# Side-chain replacements in a nanobody against 5-formyltetrahydrofolate cyclo-ligase

Target sequence: MSNTVTRRELRTARRQLHPRQQHQHAIQVRQHLSHQCWFLNAQHLAFYWPTDGELDLRPLLQYAHLHGKTCYLPVLKPQHTRWGRGKLWFARYQPGDSVQPNCFGIPEPRSRKFRLPWQLDLILLPLVGFDADAHRLGMGGGFYDRTLAPLQLRHSGRRPHLIGIAHDCQRVGCIVPKPWDIPLDAVVTECRIYCRQSSMRKPLVSYRTTI

Starting nanobody sequence: QVQLVESGGGLVQPGGSLRLSCVASGFTDTYSTTYAYGWFRQAPGKEREGLSRIPSSRSGGTSYSDSVKGRFTISRDNAKNTVYLQMNSLKPEDTAVYYCARGPAWAFYVEGFDYWGQGTQVTVSS

Predicted structure:
């Protein structure tokens, strides 16, 4: 019924989590992700710096670093102030590196060792809301969708796993994806992993008819 | 509670100027980071479009859509909790209801802004 589940309502819900719950959620997400084959096999991983009640990935980032993985954080590209044109670079980051706030107040690493989206193995994205099929409500600036759009043109070879990270309270019943939304492979919360489901159930029928 | 109230609309001839004001009241810190104000407009039968935005951070810059860049200027007075839109060189196609909005600092599109005013009519006609 409601098509007005707003980003405001969802942001409020995640901000109202008790600090103990937020810490517990960070640990639980680390546990869920550290056992996944696509995490274990990833060497170059993009994280985000938590703001505004977002699930804190720094425990997972530290875990990944200790296990020999190379970690990256998003950095605004120089033309980010042009209306509707902002994109991100992914800059190398290690625990303990200095960071400085960008024009949005979000910490960025100073490193100039960048990777493009198709040079990463795993990209962990923040989001405001999601549904059980891994559709997402983004942050309202379009930065990730514009940054990741070139991946839609690459059908073979290297392609990062795109995993949304959220608290389970950010789950909604249904999101209608827009044509420009970059599809996620899954969303991971403290409770579980919500995988994008295949819409093609007809291959099972094809199995039976071909043999 | 929280409220955005636009004023300064009206009827103006092509080539004229108007200054819109948006008074913000009742806001407590609803974001853990910085925030932004934006100006939008909606002509009859058209989608609401973004015109300009101004972040709360002093390091952030103002932004303008291509349709108004060079003609419109966004500014704010923090002491009065007021955001302004100076509109110069107005054209008949600028006729619309103009809305003030507030959201997180990274918001650019309609769906990224959380709070909206009621709007003020601007009519550019000879």
């Amino acid at each position: 019924m409601s098509n007005t589940v707003t980003r405001r309502e969802l942001r409020t819900a995640r901000r109202q989590l008790h600090p103990r719950q937020q810490h517990q959620h960070a640990i639980q997400v680390r546990q869920h992700l550290s056992h996944q084959c696509w995490f274990l096999n990833a060497q170059h991983l993009a994280f985000y710096w938590p703001t505004d009640g977002e699930l804190d990935l720094r425990p997972l980032l530290q875990y990944a670093h200790l296990h020999g993985k190379t970690c990256y954080l998003p950095v605004l590209k120089p033309q980010h102030t042009r209306w509707g044109r902002g994109k991100l670079w992914f800059a190398r980051y290690q625990p303990g590196d200095s960071v400085q706030p960008n024009c949005f107040g979000i910490p960025e690493p100073r490193s100039r060792k960048f990777r493009l989206p198709w040079q990463l193995d795993l990209i962990l994205l923040p989001l405001v809301g999601f549904d059980a099929d891994a559709h997402r409500l983004g942050m309202g600036g379009g930065f990730y969708d514009r940054t990741l759009a070139p991946l839609q043109l690459r059908h073979s070879g290297r392609r990062p796993h795109l995993i949304g990270i959220a608290h389970d309270c950010q789950r909604v019943g249904c999101i209608v994806p827009k044509p420009w939304d970059i599809p996620l492979d899954a969303v991971v919360t403290e409770c579980r992993i919500y995988c994008r489901q295949s819409s093609m159930r007809k291959p099972l029928v094809s199995y039976r008819t071909t043999i | 509670q929280v409220q955005l109230v636009e004023s300064g609309g009206g009827l103006v001839q092509p080539g004229g100027s108007l200054r819109l004001s948006c008074v913000a009241s009742g806001f407590t810190d609803t974001y853990s980071t910085t925030y932004a104000y934006g100006w939008f407009r909606q002509a009859p039968g058209k989608e609401r479009e973004g015109l300009s935005r101004i972040p709360s951070s002093r390091s952030g810059g103002t932004s303008y859509s291509d349709s108004v860049k060079g003609r419109f200027t966004i500014s704010r007075d923090n002491a009065k909790n007021t955001v302004y839109l100076q509109m110069n060189s107005l054209k008949p196609e600028d006729t619309a209801v103009y809305y003030c909005a507030r959201g997180p600092a990274w918001a650019f599109y309609v769906e990224g802004f959380d709070y909206w005013g009621q709007g003020t009519q601007v009519t550019v006609s000879s």

The target was a gammaproteobacterial 5-formyltetrahydrofolate cyclo-ligase. Its site combined basic residues (including Arg7, Arg8, Arg11, Arg15, Arg146 and Lys178), hydrophobic ones (Trp83, Phe104, Ile106, Met139 and Phe143) and a loop running from Gly140 to Gly142. The nanobody engaged it through CDR3 and CDR1, with help from CDR2 and the framework. Numbering is sequential along each chain and follows no antibody scheme.

All structures and outcomes here are computed predictions, unverified by experiment. Each trial made replacements in the parent, the best nanobody up to that point.

## Trial 1: Ile112 and Asp115

Isoleucine in place of Gly112, with aspartate in place of Tyr115, was expected to reduce affinity greatly. In the parent's CDR3, the glycine grazed target Arg11 and Gly140, and the tyrosine rested against target Arg8. The variant could not be placed reliably, so crowding and lost packing were only possible causes. The parent was kept.

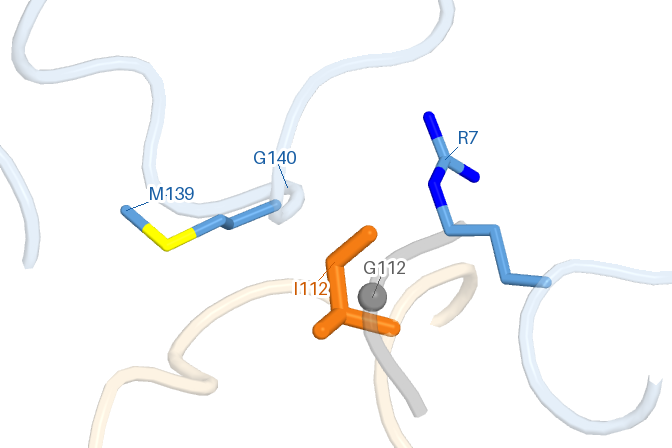
Isoleucine (orange) in place of Gly112 (gray), with target Arg7, Met139 and Gly140 (blue). Throughout, dashed lines are the polar contacts of just the one model drawn; the text follows the consensus of the predictions, so the two can differ.

## Trial 2: Met60

Methionine in place of Gly60 was inferior by the score and was dropped. This CDR2 glycine had only brushed target Cys103. The variant's binding geometry was uncertain, but the loop may have needed glycine's small size or backbone freedom.

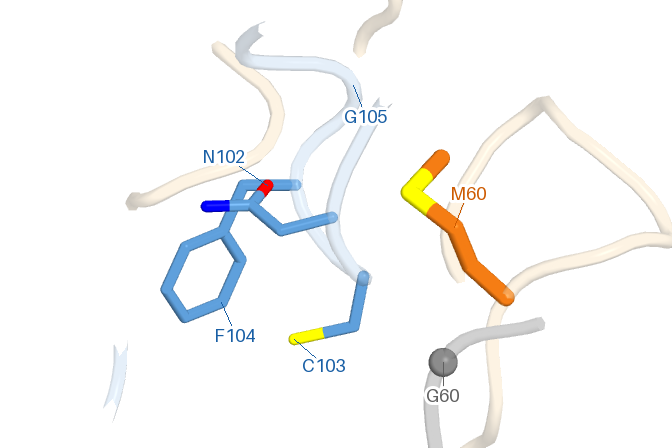
Methionine in place of Gly60, with target Asn102 to Gly105.

## Trial 3: Ser33

Serine in place of Thr33, in CDR1, left predicted affinity about the same. Without the methyl group, the residue no longer lay against target Thr51. Binder Thr34 also lost its hydrogen bond to the backbone of target Phe104, while binder Ser63 gained contact with target Trp83. These shifts may have been minor or offsetting, and the parent stayed.

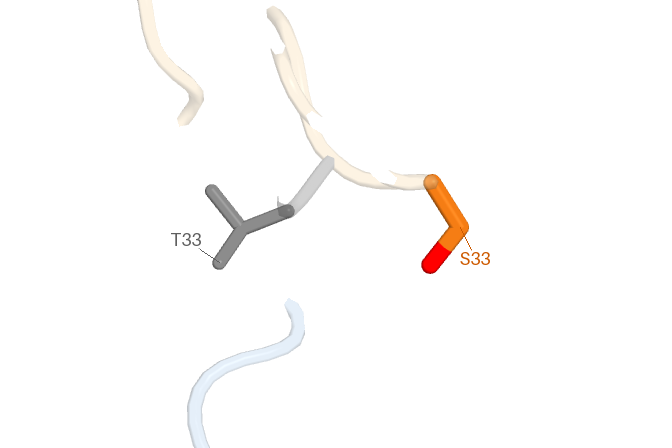
Serine in place of Thr33, with the old binder laid onto the new pose and no target residue near enough to draw.

## Trial 4: Tyr32, His62 and His107

Tyrosine in place of Ser32, with histidines in place of Thr62 and Ala107, was far inferior by the score. The serine had hydrogen-bonded to the backbone of target Asp52, while the threonine and alanine lightly touched target Thr81 and Gly140, respectively. Adding a ring to each CDR may have overfilled the interface, but no dependable complex emerged to show where.

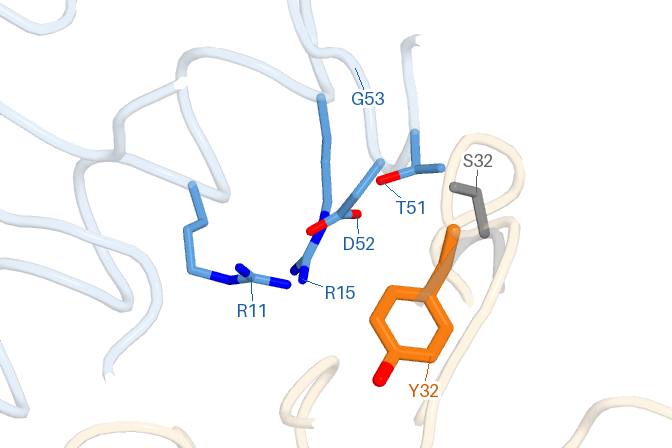
Tyrosine in place of Ser32, with target Arg15, Thr51 and Asp52.

## Trial 5: Asp30 and Val32

With aspartate in place of Thr30 and valine in place of Ser32, the design was comparable to the parent by the score and was not adopted. CDR1 lost its hydrogen bonds to target Arg15 and Asp52, along with the packing of its Thr33 against target Thr51. These contacts therefore seemed to contribute little.

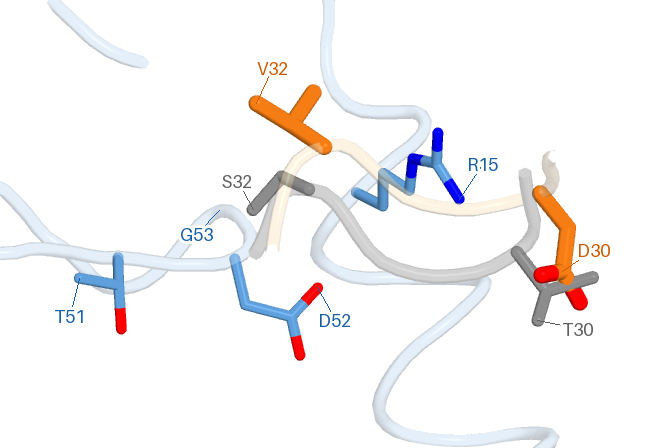
Aspartate in place of Thr30 and valine in place of Ser32, with target Arg15, Thr51 and Asp52.

## Trial 6: Tyr33

Tyrosine in place of Thr33 was expected to leave affinity essentially unchanged. It kept the contact with target Thr51 and reached target Asp52, adding packing and a hydrogen bond. Binder Asp114 also gained a salt bridge to target Arg15. The added contacts brought no evident benefit, and threonine was retained.

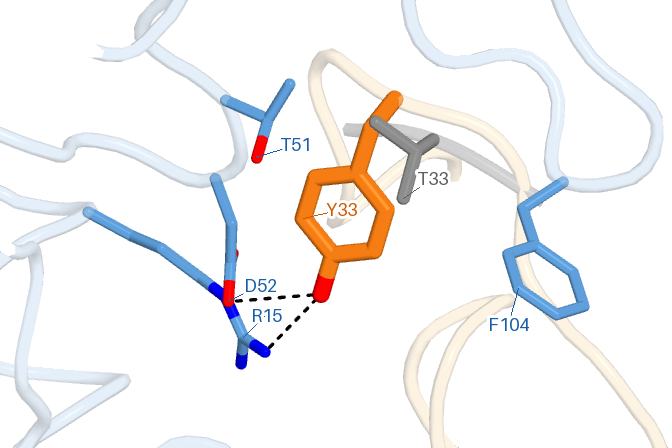
Tyrosine in place of Thr33, with target Arg15, Thr51, Asp52 and Phe104.

## Trial 7: Lys32, Trp109 and Trp111

Lysine in place of Ser32, with tryptophans in place of Tyr109 and Glu111, was expected to reduce affinity sharply. In CDR3, the tyrosine had hydrogen-bonded to target Gly84 and Arg146, and the glutamate had paired with target Lys178. No trustworthy arrangement was found. Added bulk and a more positive charge plausibly suited this basic site poorly.

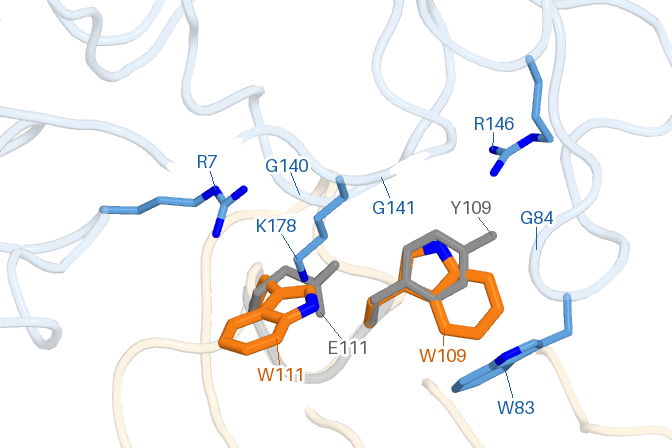
Tryptophans in place of Tyr109 and Glu111, laid onto the parent's pose, with target Arg7, Gly84, Arg146 and Lys178.

## Trial 8: Glu108

Glutamate in place of Phe108 was expected to enhance affinity, and the variant became the parent. The CDR3 phenylalanine had nestled among target Trp83, Phe104 and Phe143. Of these, glutamate kept only Trp83, but it preserved the main-chain hydrogen bond with target Gly140, added a bond to the backbone of target Gly84 and formed a salt bridge with target Arg146.

Binder Tyr109 gave up its own bond to that arginine and shifted onto target Gly140 and Gly142, while framework Phe40 met target Trp83. Despite the aromatic surroundings, pairing a carboxylate with the arginine was apparently worth more than the ring's packing.

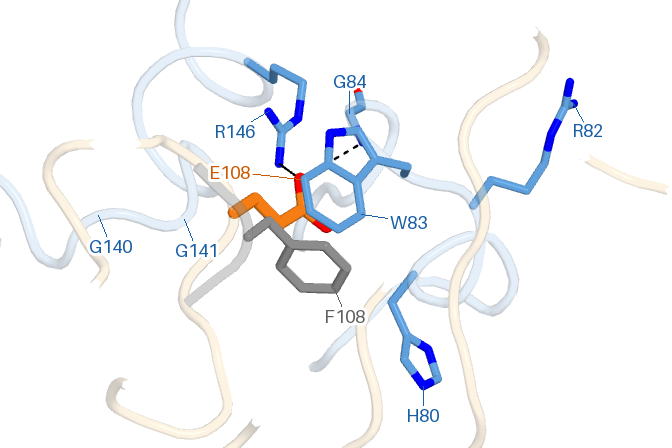
Glutamate in place of Phe108, with target Trp83, Gly84, Gly140 and Arg146.

## Trial 9: Phe31 and Tyr108

Phenylalanine in place of Tyr31, with tyrosine in place of Glu108, was far inferior to the new parent by the score. Binder Tyr31 had only skimmed target Arg11 and Arg15. Loss of the glutamate's salt bridge was thus a reasonable suspect, although the replacements were not separated and the variant's position was unresolved.

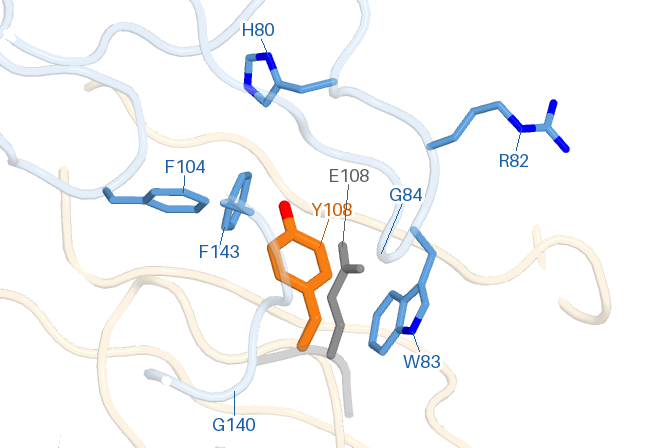
Tyrosine in place of Glu108, with target Trp83, Phe104 and Phe143.

## Trial 10: Ala108 and Leu114

Alanine in place of Glu108 and leucine in place of Asp114 were together expected to reduce affinity greatly. These CDR3 acids had formed salt bridges with target Arg146 and Arg11, respectively, which neither nonpolar residue could replace. The result fitted a need for negative charge, though there was no reliable complex to inspect.

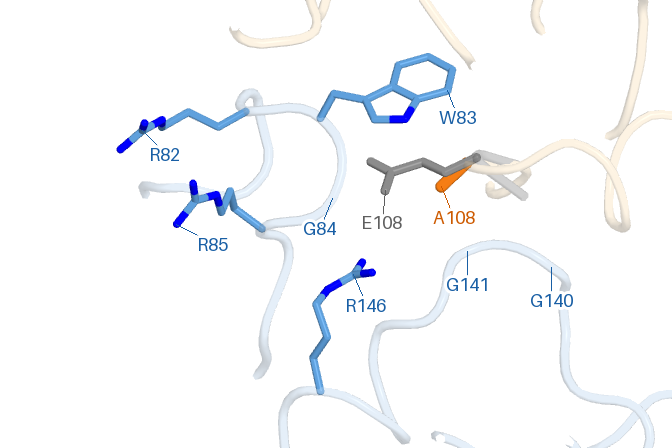
Alanine in place of Glu108, laid onto the parent's pose, with target Trp83, Gly84 and Arg146.

## Trial 11: Ser60, Leu106 and Gln114

The variant with serine in place of Gly60, leucine in place of Trp106 and glutamine in place of Asp114 was far inferior by the score. The glycine had bordered target His80, Thr81 and Cys103, the tryptophan had covered target Phe104, Ile106 and Met139, and the aspartate had paired with target Arg11. Flexibility, packing and charge changed at once, and the uncertain structure could not distinguish their effects.

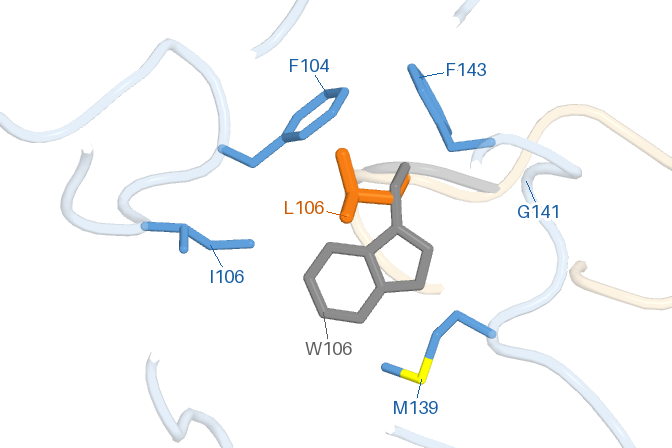
Leucine in place of Trp106, laid onto the parent's pose, with target Phe104, Ile106 and Met139.

## Trial 12: Tyr32, Ile109 and Trp112

Tyrosine in place of Ser32, isoleucine in place of Tyr109 and tryptophan in place of Gly112 were expected to reduce affinity severely. The serine had bonded to target Asp52. Binder Tyr109 had lain along the target's glycine loop, with binder Gly112 at its edge. The variant had no well-defined placement, perhaps because branching or bulk hindered that close approach.

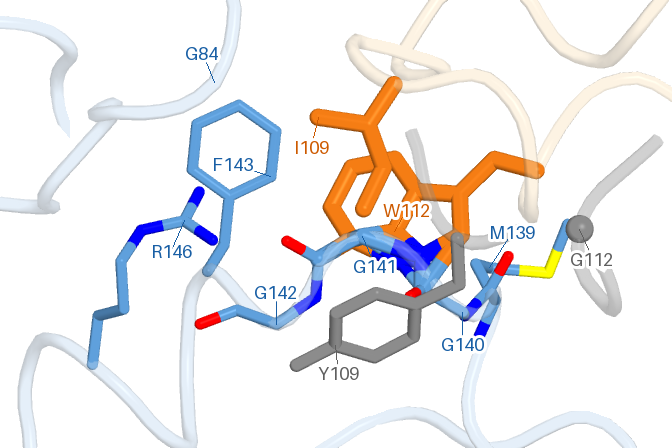
Isoleucine in place of Tyr109 and tryptophan in place of Gly112, with target Met139 to Phe143.

## Trial 13: Glu29, Asn33 and Asp109

Glutamate in place of Asp29, asparagine in place of Thr33 and aspartate in place of Tyr109 gave a design inferior by the score. Binder position 29 made no lasting contact in either form, and Asn33 lost the packing against target Thr51. Binder Asp109 scarcely reached target Gly140, losing the tyrosine's packing and main-chain bond. Gains elsewhere, including a salt bridge from binder Glu111 to target Arg7, did not compensate. Extra negative charge alone was apparently insufficient.

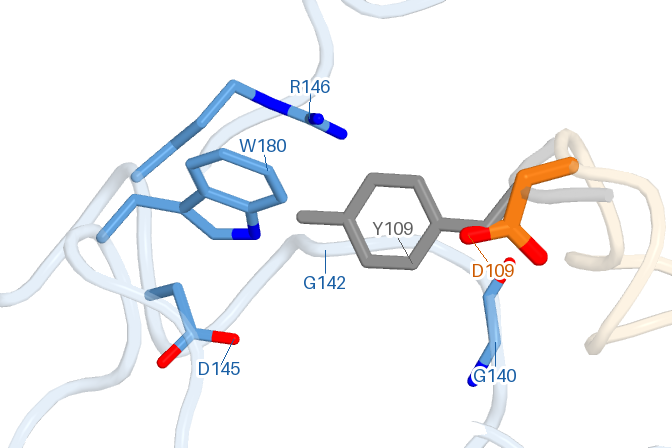
Aspartate in place of Tyr109, with target Gly140, Gly142, Asp145 and Arg146.

## Trial 14: Gln31, Tyr53 and Arg112

With glutamine in place of Tyr31, tyrosine in place of Arg53 and arginine in place of Gly112, a large reduction in affinity was expected. Arg53 of CDR2 had leaned on target Trp83, whereas the other residues made only glancing contact. No credible complex was obtained, but the new arginine might have crowded target Gly140 or repelled target Arg7.

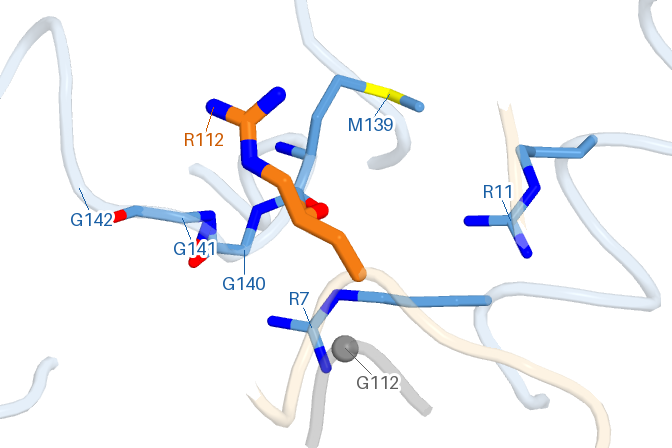
Arginine in place of Gly112, with target Arg7, Arg11 and Gly140.

## Trial 15: Phe33, Phe57 and His112

Phenylalanines in place of Thr33 and Ser57, with histidine in place of Gly112, were far inferior by the score. The original residues had lain by target Thr51, Cys103 and Gly140, respectively, and the new contacts could not be established. Every variant lacking binder Gly112 had fared much worse, suggesting little room there, although each carried other replacements too.

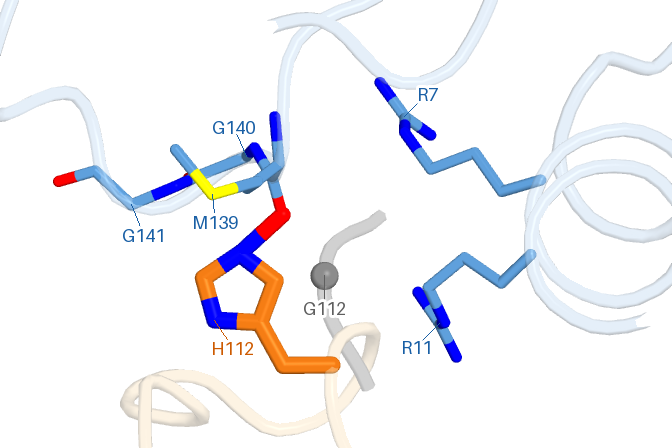
Histidine in place of Gly112, with target Arg7, Arg11 and Gly140.

## Trial 16: Gln111

Glutamine in place of Glu111 was expected to reduce affinity, so glutamate was kept. The amide still touched target Arg7, but the backbone hydrogen bond to it and the salt bridge to target Lys178 disappeared. Binder Glu108 also lost contact with target Trp83, although binder Tyr31 and Tyr109 regained earlier contacts. Since this lone replacement preserved size, the charge probably mattered.

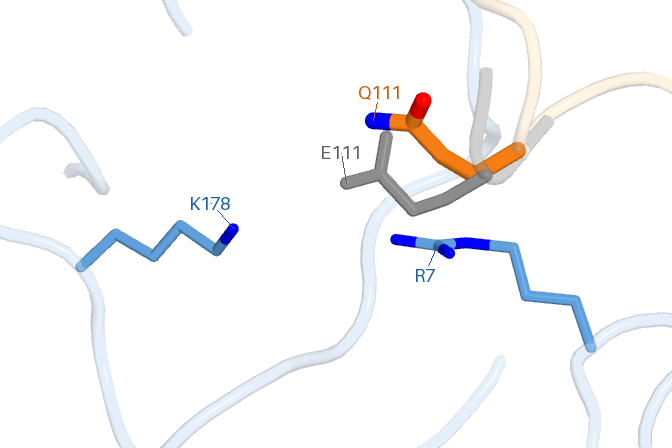
Glutamine in place of Glu111, with target Arg7 and Lys178.

## Trial 17: Leu106 and Ser107

Leucine in place of Trp106, with serine in place of Ala107, was superior by the score, and both were carried forward. Leucine gave up the tryptophan's contacts with target Ile106 and Met139, including a hydrogen bond, and settled against target Phe104 and Phe143. Serine, like alanine, merely brushed the target's glycine loop.

Binder Thr34, Arg53 and Pro55 now also packed against target Phe104, perhaps because the smaller leucine left room. The loss in trial 11 therefore probably depended on the replacements that accompanied leucine there.

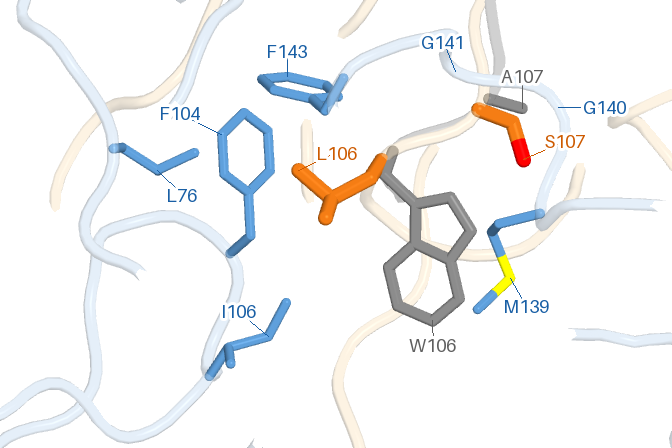
Leucine in place of Trp106 and serine in place of Ala107, with target Phe104, Met139, Gly140 and Phe143.

## Trial 18: Leu34, Ala55 and Ala107

Leucine in place of Thr34, alanine in place of Pro55 and alanine in place of Ser107 were expected to enhance affinity, and all were kept. In CDR1, leucine exchanged the threonine's hydrogen bond and packing with target Phe104 for contact with target Thr51 and Gly105. Binder Ala55 still met target Phe104, and the restored Ala107 remained peripheral.

Further along CDR2, Ser57 gained packing against target Phe104, while Ser59 and Gly61 hydrogen-bonded to the backbone of target Cys103. Removing proline may have freed the loop, but no variant isolated that effect.

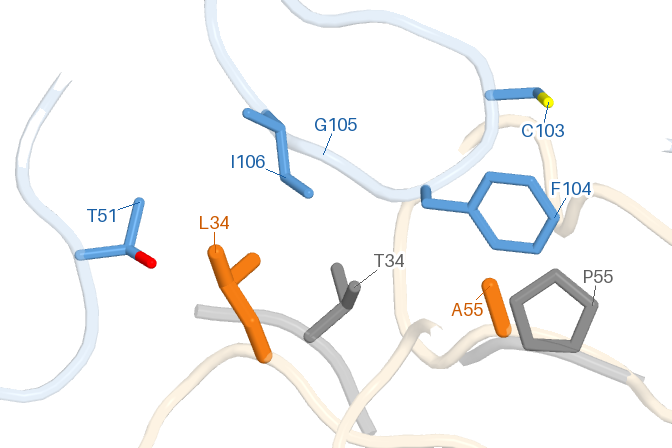
Leucine in place of Thr34 and alanine in place of Pro55, with target Thr51, Cys103, Phe104 and Gly105.

## The final design: Leu34, Ala55, Leu106 and Glu108

The design from trial 18 was the best overall, far superior to the start by the score, with a confidently predicted interface.

Final nanobody sequence: QVQLVESGGGLVQPGGSLRLSCVASGFTDTYSTLYAYGWFRQAPGKEREGLSRIASSRSGGTSYSDSVKGRFTISRDNAKNTVYLQMNSLKPEDTAVYYCARGPALAEYVEGFDYWGQGTQVTVSS

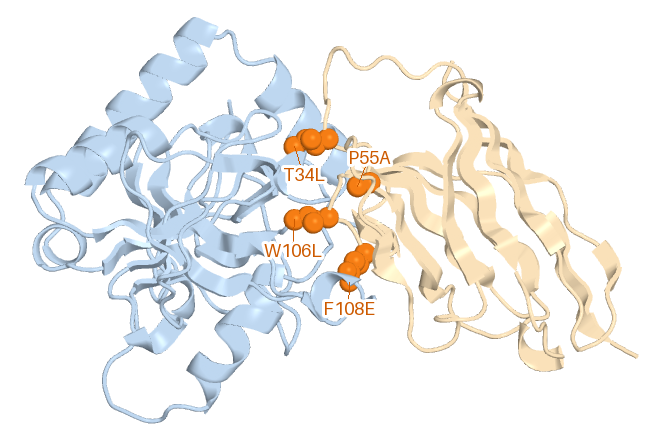
The final complex, with the target pale blue, the binder pale orange and side chains that differ from the start as orange spheres.

## What the target wanted from a binder

The predictions favored acidic side chains placed against specific basic partners: binder Glu108 with target Arg146, Glu111 with target Lys178, Asp114 with target Arg11, and framework Asp66 with target Arg82 and Arg85. Single replacements supported this at positions 108 and 111.

They also favored compact nonpolar residues around target Phe104, namely binder Leu106 and Ala55, with Leu34 nearby and CDR2 bonded to the backbone of target Cys103. Binder Tyr109 lay along the target's glycine loop, while binder Phe40, Arg53 and Phe113 surrounded target Trp83. Binder position 33 accepted serine or tyrosine without benefit.

The predictions disfavored neutralizing the CDR3 acids and replacing binder Gly60. On the weaker evidence of combined replacements, they also disfavored exchanging Tyr109 or putting a bulky side chain in place of Gly112.